# Tuning a nanobody against a RICIN domain-containing protein

The starting design is a 118-residue nanobody modelled against a RICIN domain-containing protein, possibly a single domain of it, from an unclassified Kitasatospora. Every structure and every change in binding described here is a computational estimate, not a measurement.

Target sequence: MSAKTTIVVRNYSDGTSLAAGEGGRLRSRDSTARPQTWILTEVDSFGDGVGICTFSSTASPGTCLQAAGVGAAVTHEAGDGESSAQLWVVEPGGETTIGAVGSRGAVLQGNGPDAPVTLVRARGTLNQRWILHAE

Starting nanobody: QVQLVESGGGLVQAGGSLRLSCAASGSTFSIFLMGWYRQAPGKQRDFLAVILRSGKPFYADSVKGRFTISRDNAKNTAYLQMNSLKVEDTAVYYCAAFGPGSYLTDYWGQGTQVTVSS

This is the structural model for those sequences.
């Protein structure tokens, strides 16, 4: 059924980690700071290891990574089990883009420590790739 | 390759209902996520709903409770039931099939016009 894995989400370009902050904001924690964990839940798949997943914050329980418009900062919002904005495409192997199901072709981008994490068009840059490290 | 053809659009009074169909041909329908989008003139294409391979539906907040997405894998068809239509729902409606990968195997229909009059 649905697989759940507790993970740390780190940006490939600079090692910053995804963290839930106040007011629904995400924060990029410096690579030397203690990372937050997330629960990665696979709710479906394409059958080739590419998953359709939610990311639930352990630091802000009951909230999930939520896409905004392309170009906007991504947030964490209450999970309701029906919001398409909380569905993400995740590739197998632990290194992946994190693609918004509702905005195909748009992916999560890290922008350095303490900067917003944004939803942007995929360009193949290193800051659009993430390492999902199991705990 | 997959081809998608939308149907069921037309003119409807506010408060009315329409059911859109998206018939797929070509590749195996069951491997795709199926989605519905719309685009009004001068506006960006808006996401409405997606239905997973398992049949589990997900919606944009703007249409929850009014729109229902479904699929019939035996008929290679996805549907969008639209109830309580408003003038603001006037747009060209597109279905999409999302294949493996984040962005490489998406297919789109040509769209069907829905016009809601007051």
């Amino acid at each position: 059924m649905s697989a759940k894995t507790t993970i740390v989400v780190r940006n490939y370009s600079d090692g910053t980690s995804l963290a839930a902050g106040e007011g629904g904001r995400l924060r990029s924690r410096d690579s030397t700071a203690r990372p937050q964990t997330w629960i990665l839940t696979e709710v479906d798949s394409f059958g080739d290891g590419v998953g359709i997943c939610t990311f639930s914050s352990t630091a802000s329980p009951g909230t999930c990574l939520q896409a905004a418009g392309v170009g906007a900062a991504v947030t964490h919002e209450a999970g309701d089990g029906e919001s398409s904005a909380q569905l993400w495409v995740v590739e197998p192997g632990g290194e992946t883009t994190i693609g918004a199901v509702g905005s195909r072709g748009a992916v999560l981008q890290g922008n350095g420590p303490d900067a917003p994490v944004t939803l942007v068009r995929a360009r193949g840059t290193l800051n659009q790739r993430w390492i999902l490290h199991a705990e | 390759q997959v081809q998608l053809v939308e149907s069921g659009g037309g003119l409807v009074q506010a408060g009315g209902s329409l059911r859109l169909s998206c018939a797929a041909s070509g590749s195996t329908f069951s491997i795709f996520l199926m989605g519905w989008y719309r685009q009004a003139p001068g506006k960006q294409r808006d996401f409405l709903a997606v239905i997973l391979r398992s049949g589990k539906p997900f919606y944009a907040d703007s249409v929850k409770g009014r729109f229902t997405i479904s699929r019939d894998n035996a008929k290679n068809t996805a549907y969008l039931q639209m109830n309580s239509l408003k003038v603001e729902d006037t747009a060209v409606y597109y279905c999409a099939a999302f294949g493996p990968g984040s962005y490489l195997t998406d297919y789109w229909g040509q769209g069907t016009q829905v016009t809601v009059s007051s």

Numbering runs sequentially along each chain, without an antibody scheme. Residues belong to the binder unless marked as the target's.

All three binding loops, the CDRs, meet a surface of strands and loops. In CDR1, L33 rests on target F46 and I52. CDR2 runs along target D44 to F46, then reaches target E82 to S84 through F58 and Y59. CDR3 gathers around target R104, which forms a salt bridge with D106. From the framework, F47 touches target S84 and G102, and K64 pairs with target D80.

Each variant is compared with the reference, the best design so far.

## 1. L to I at position 33

L33 lies against target F46 and I52. When isoleucine is introduced, predicted binding is weakened. No reliable pose emerges, so contacts cannot explain the loss. The starting design remains the reference.

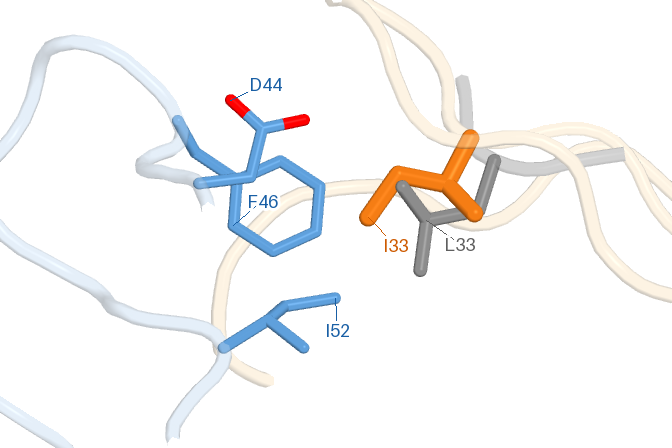
L (gray) to I (orange) at position 33, with target D44, F46 and I52 in blue. Here and below, any dashes link polar atoms that lie close in one sampled model; the description keeps to bonds found in a majority of the models.

## 2. S to N at position 54

S54 hydrogen-bonds through its backbone to target D44. Asparagine here helps predicted binding, and this variant becomes the reference.

N54 keeps that bond, packs against target D44 and adds a hydrogen bond to the backbone of target V43. Nearby, L52 gains contact with target I52, although K64 leaves target E82. The amide probably reaches a backbone partner that serine is too short to use.

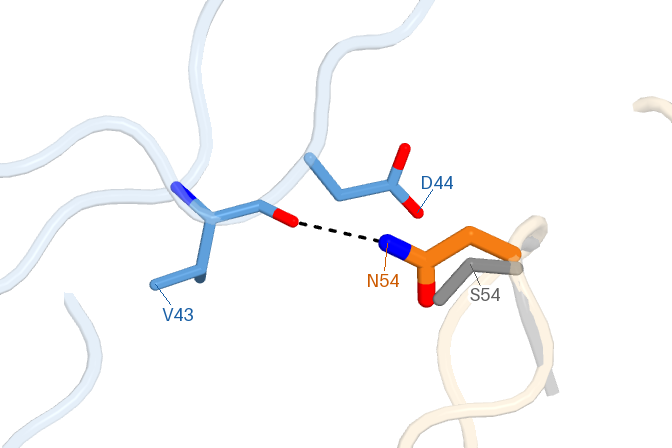
S to N at position 54, beside target V43 and D44.

## 3. L to Y at position 33

Tyrosine replaces the leucine that touches target F46 and I52. The predicted verdict is a loss, and L33 stays.

Y33 keeps both contacts and hydrogen-bonds to target R104, but N54 loses its backbone bond to target D44. The larger ring may nudge CDR2 out of position, buying one contact at the expense of another.

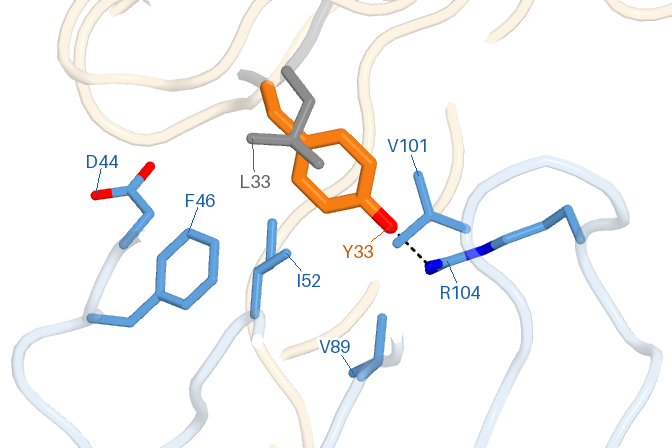
L to Y at position 33, among target F46, I52, V101 and R104.

## 4. S to N at position 102, L to E at position 104

In the current reference, S102 touches target E91, while L104 has no consistent partner. With both mutations, the binder is predicted to bind about as tightly, and neither is kept.

N102 makes a backbone-to-backbone hydrogen bond with target G105, and E104 finds no lasting contact. These side chains seem to contribute little.

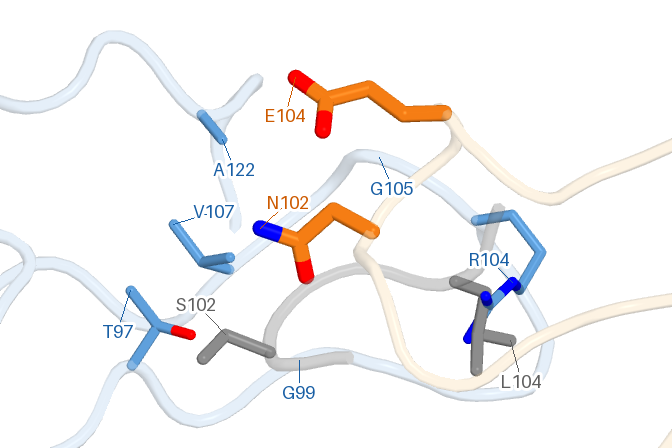
S to N at position 102 and L to E at position 104, with the old binder overlaid on the new pose near target T97, R104 and G105.

## 5. N to L at position 54, S to G at position 102

N54 bonds to target V43 and D44, and S102 touches target E91. When both mutations enter the reference, predicted binding is greatly weakened, so both are dropped.

L54 only grazes target D44, and G102 only grazes target R104. R53 gains a salt bridge to target D44 but stops packing on target F46. Leucine cannot replace the amide's hydrogen bond, a plausible cause, though the glycine may also contribute.

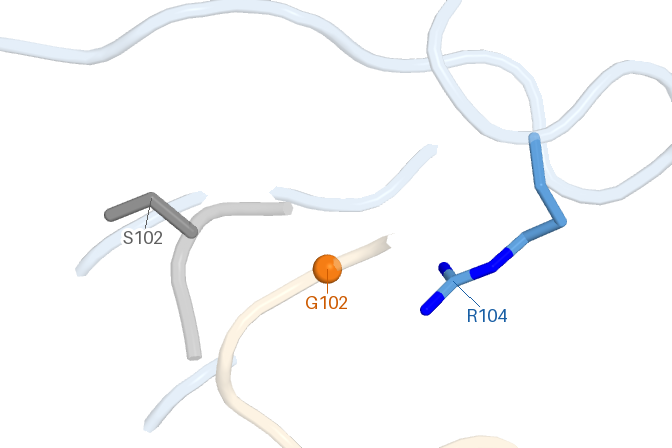
S to G at position 102 near target R104, with the old binder overlaid on the new pose.

## 6. R to W at position 53, Y to L at position 59

R53 hydrogen-bonds along target D44 to F46 and leans on the last of these. The backbone of Y59 bonds to target E82 and S84. This pair of mutations badly hurts predicted binding and is discarded.

The complex cannot be placed with confidence. Losing arginine's flexible hydrogen-bond donor may matter, but neither mutation is isolated.

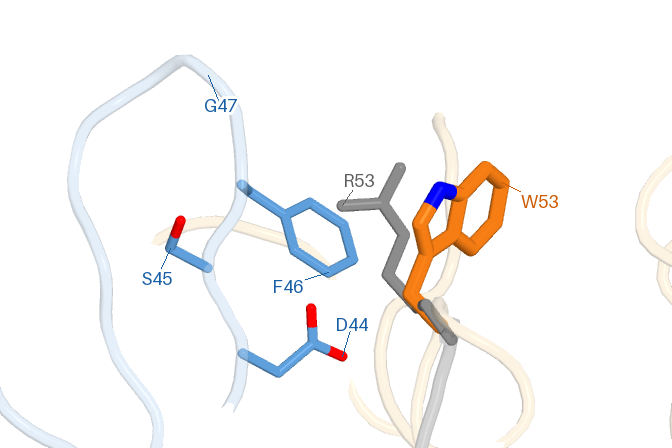
R to W at position 53, beside target D44, S45, F46 and G47.

## 7. F to L at position 98

Leucine replaces a CDR3 phenylalanine that rests against target R104. The computed verdict is a gain, and L98 joins N54 in the reference.

L98 touches the same residue, so the contacts do not explain the improvement. A smaller side chain may simply fit more easily beside the arginine.

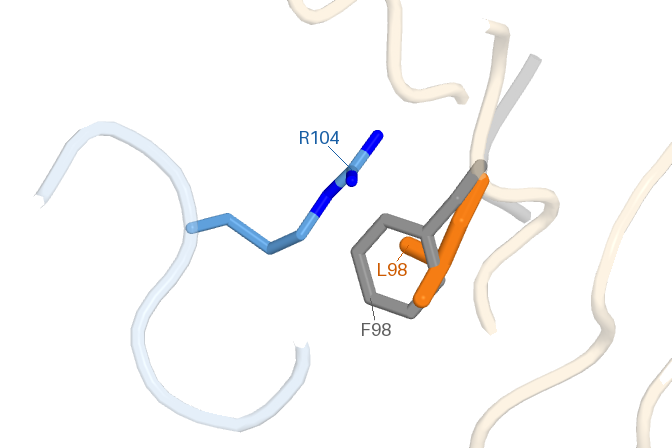
F to L at position 98, next to target R104.

## 8. F to I at position 32

F32, in CDR1, has no persistent contact with the target. With isoleucine, the binder is expected to bind much less tightly, so F32 stays.

I32 now touches target F46, while L33 loses that contact. L52 also leaves target I52, and N54 loses its backbone bond to target D44. Phenylalanine may support the loop shape that positions its neighbours.

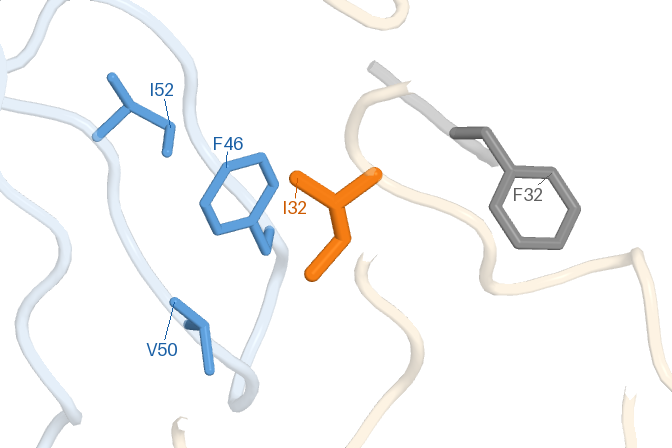
F to I at position 32, with target F46, V50 and I52.

## 9. L to Y at position 33, alongside L98

L33 still sits on target F46 and I52. When tyrosine is introduced into this newer reference, modelled binding is sharply weakened, and the mutation is dropped.

Y33 bonds to target R104 and touches target I52, but no longer target F46. N54 loses its hold on target D44, and L52 slips from target I52. Again, bulk here appears to disturb CDR2.

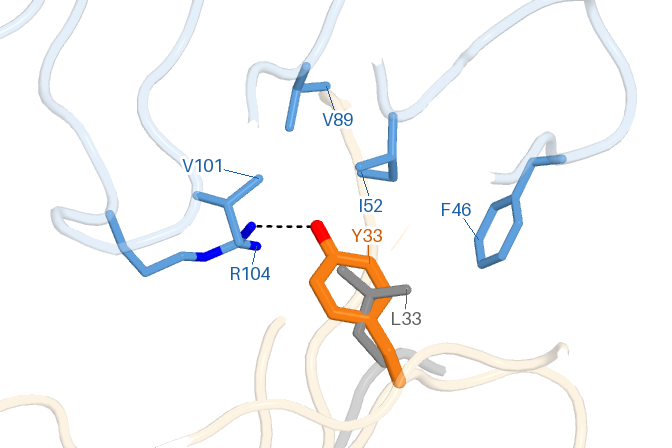
L to Y at position 33, with target F46, I52, V89, V101 and R104.

## 10. L to F at position 52, G to R at position 101

L52 nestles against target D44 and I52, while G101 has no regular partner. Together, the mutations severely hurt predicted binding, and the reference stands.

There is no trustworthy pose to inspect. Both add bulk, so crowding at either site is possible.

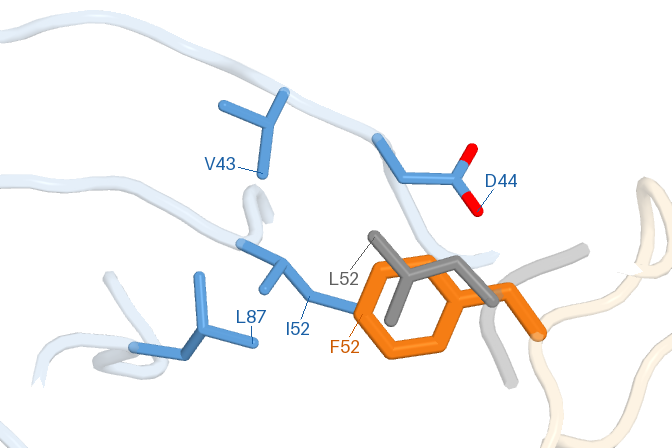
L to F at position 52, among target V43, D44, I52 and L87.

## 11. L to I at position 33, alongside N54 and L98

Isoleucine again replaces the leucine on target F46 and I52. The predicted verdict is neutral, so L33 remains.

I33 preserves both contacts, and Y103 gains one with target G105. The same mutation was a loss in the starting design, which suggests that its effect depends on the surrounding sequence.

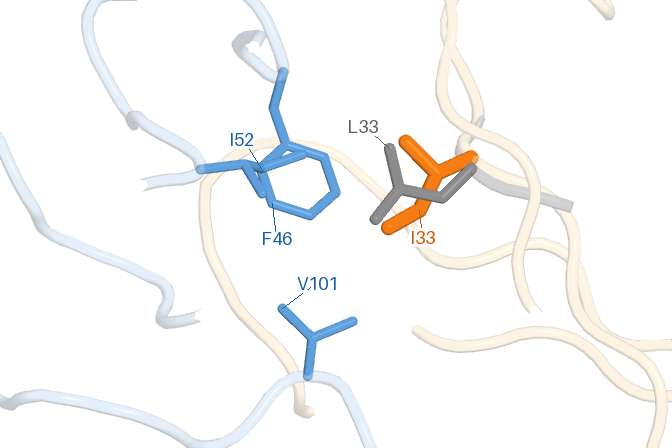
L to I at position 33, beside target F46, I52 and V101.

## 12. L to I at position 52

L52 contacts target D44 and I52. With isoleucine, the binder is predicted to bind far less tightly, and leucine is retained.

The new side chain touches target V43 and D44 but misses target I52. N54 disengages from target D44, and R53 stops packing on target F46. New CDR3 contacts with target R104 and G105 do not compensate. Branching closer to the backbone probably distorts this closely fitted part of CDR2.

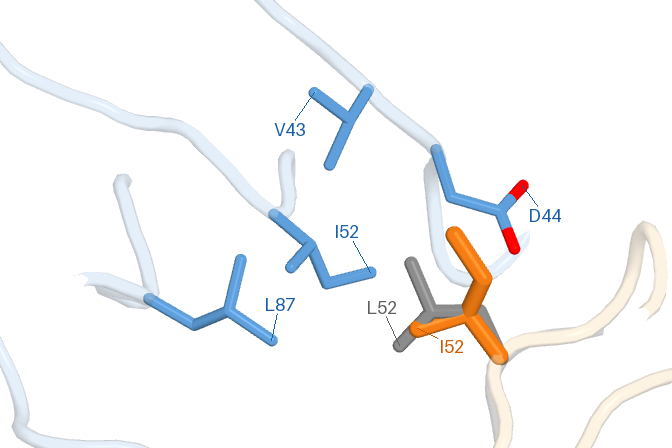
L to I at position 52, with target V43, D44, I52 and L87.

## 13. Y to G at position 59, L to H at position 98

Y59 pairs its backbone with target E82 and S84, and L98 touches target R104. When both mutations are introduced, computed binding is greatly weakened, and neither is kept.

G59 retains a bond to target S84 but loses the backbone-to-backbone pairing. H98 keeps its contact with target R104 and adds a hydrogen bond. Glycine's flexibility may loosen the backbone, though histidine could share the blame.

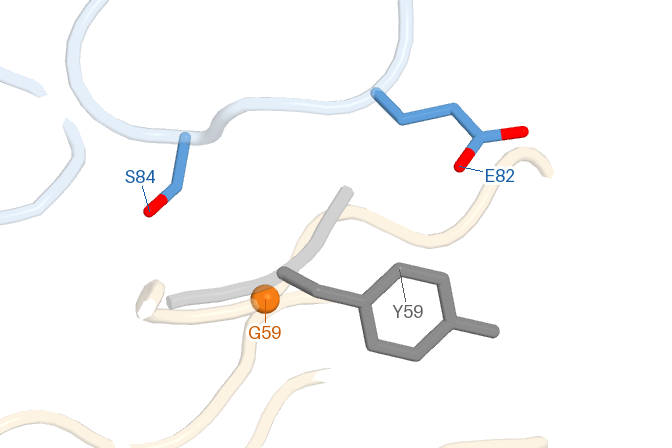
Y to G at position 59, beside target E82 and S84.

## 14. L to M at position 33, P to R at position 100

L33 touches target F46 and I52, and P100 also rests on target F46. The pair helps predicted binding, and both mutations enter the reference.

M33 keeps leucine's contacts and extends to target V101. R100 still meets target F46 while adding packing and a salt bridge with target D48. Flexible methionine plausibly fills the hydrophobic patch better, and arginine complements a nearby negative charge. Their separate contributions are unknown.

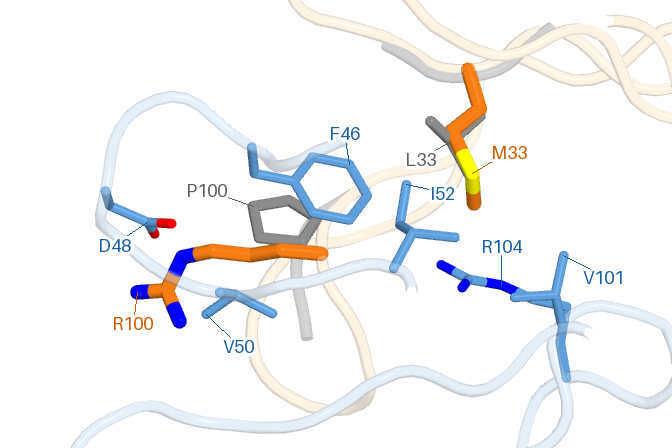
L to M at position 33 and P to R at position 100, with target F46, D48, I52 and V101.

## 15. L to R at position 52, Y to E at position 59

L52 lies on target D44 and I52, while Y59 bonds to target E82 and S84. The predicted verdict for these mutations is a large loss, and the reference is unchanged.

No dependable pose is available. Possibly arginine buries a charge near target I52, or glutamate is repelled by target E82.

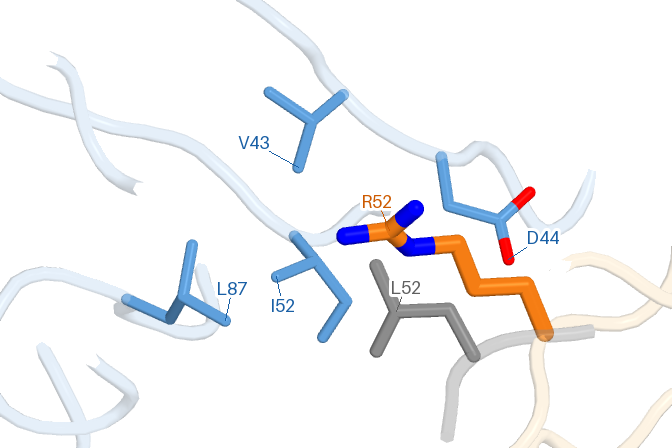
L to R at position 52, near target V43, D44, I52 and L87.

## 16. N to W at position 54

N54 hydrogen-bonds to target V43 and D44. With tryptophan, the binder is expected to bind much less tightly, so N54 stays.

W54 merely brushes those residues. L52 loses target I52, and R100 no longer packs against target D48. The ring is probably too large to reproduce asparagine's close approach.

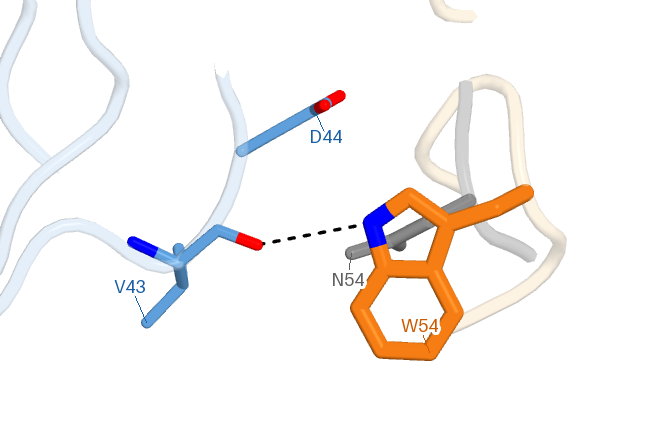
N to W at position 54, beside target V43 and D44.

## 17. N to Q at position 54

Glutamine adds one carbon to the residue that engages target V43 and D44. When it is introduced, predicted binding is strongly weakened, and the mutation is dropped.

Q54 makes only faint contact with target D44. M33 and V50 lose target V101, and L52 loses target I52. An amide alone seems insufficient: it must also sit at a suitable distance from the backbone.

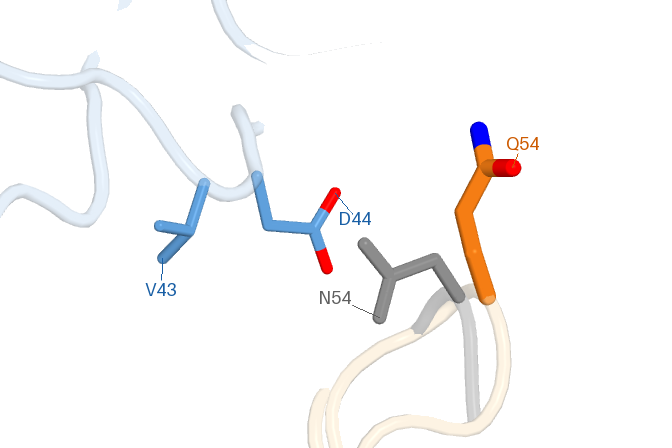
N to Q at position 54, with target V43 and D44.

## 18. M to Y at position 33

M33 spans target F46, I52 and V101. Tyrosine badly hurts computed binding, so methionine stays.

Y33 touches target D44, F46 and I52 and bonds to the backbone of target S45, but misses target V101. L52 loses target I52, and F58 loses target G81. As with the earlier tyrosine variants, a new hydrogen bond accompanies lost CDR2 contacts, suggesting that the ring is too bulky.

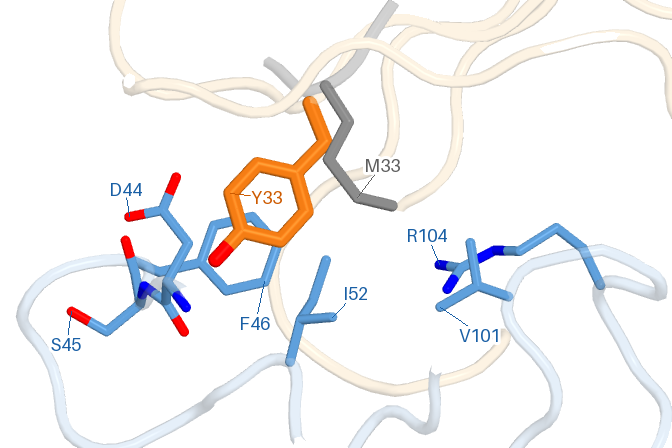
M to Y at position 33, among target D44, S45, F46, I52 and V101.

## The final design

The best design is variant 14, which carries L to M at position 33, S to N at position 54, F to L at position 98 and P to R at position 100. It is predicted to bind far better than the start, and its interface is modelled with confidence.

Final nanobody: QVQLVESGGGLVQAGGSLRLSCAASGSTFSIFMMGWYRQAPGKQRDFLAVILRNGKPFYADSVKGRFTISRDNAKNTAYLQMNSLKVEDTAVYYCAALGRGSYLTDYWGQGTQVTVSS

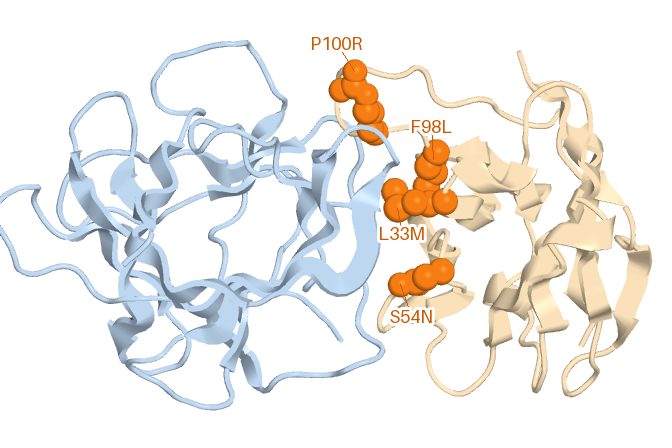
The final complex, with the target pale blue, the binder pale orange and the side chains that differ from the start as orange spheres.

## What this target wants from a binder

The predictions favor a CDR2 fitted closely to target V43 through F46. That means leucine at 52 to reach target I52, arginine at 53 along target S45 and F46, and the short amide of asparagine at 54 for the backbone of target V43. F58, the backbone of Y59 and K64 hold the target loop from D80 to S84.

The target's hydrophobic patch of F46, I52 and V101 suits a flexible, nonaromatic side chain at 33. Methionine is favored there together with arginine at 100, which pairs with target D48. Beside target R104, leucine at 98 is preferred to phenylalanine, while D106 supplies the opposite charge.

The predictions argue against tyrosine at 33, isoleucine at 32 or 52, and longer or nonpolar side chains at 54. Above all, they disfavor mutations that loosen CDR2, even when the substitution looks conservative or adds a hydrogen bond elsewhere.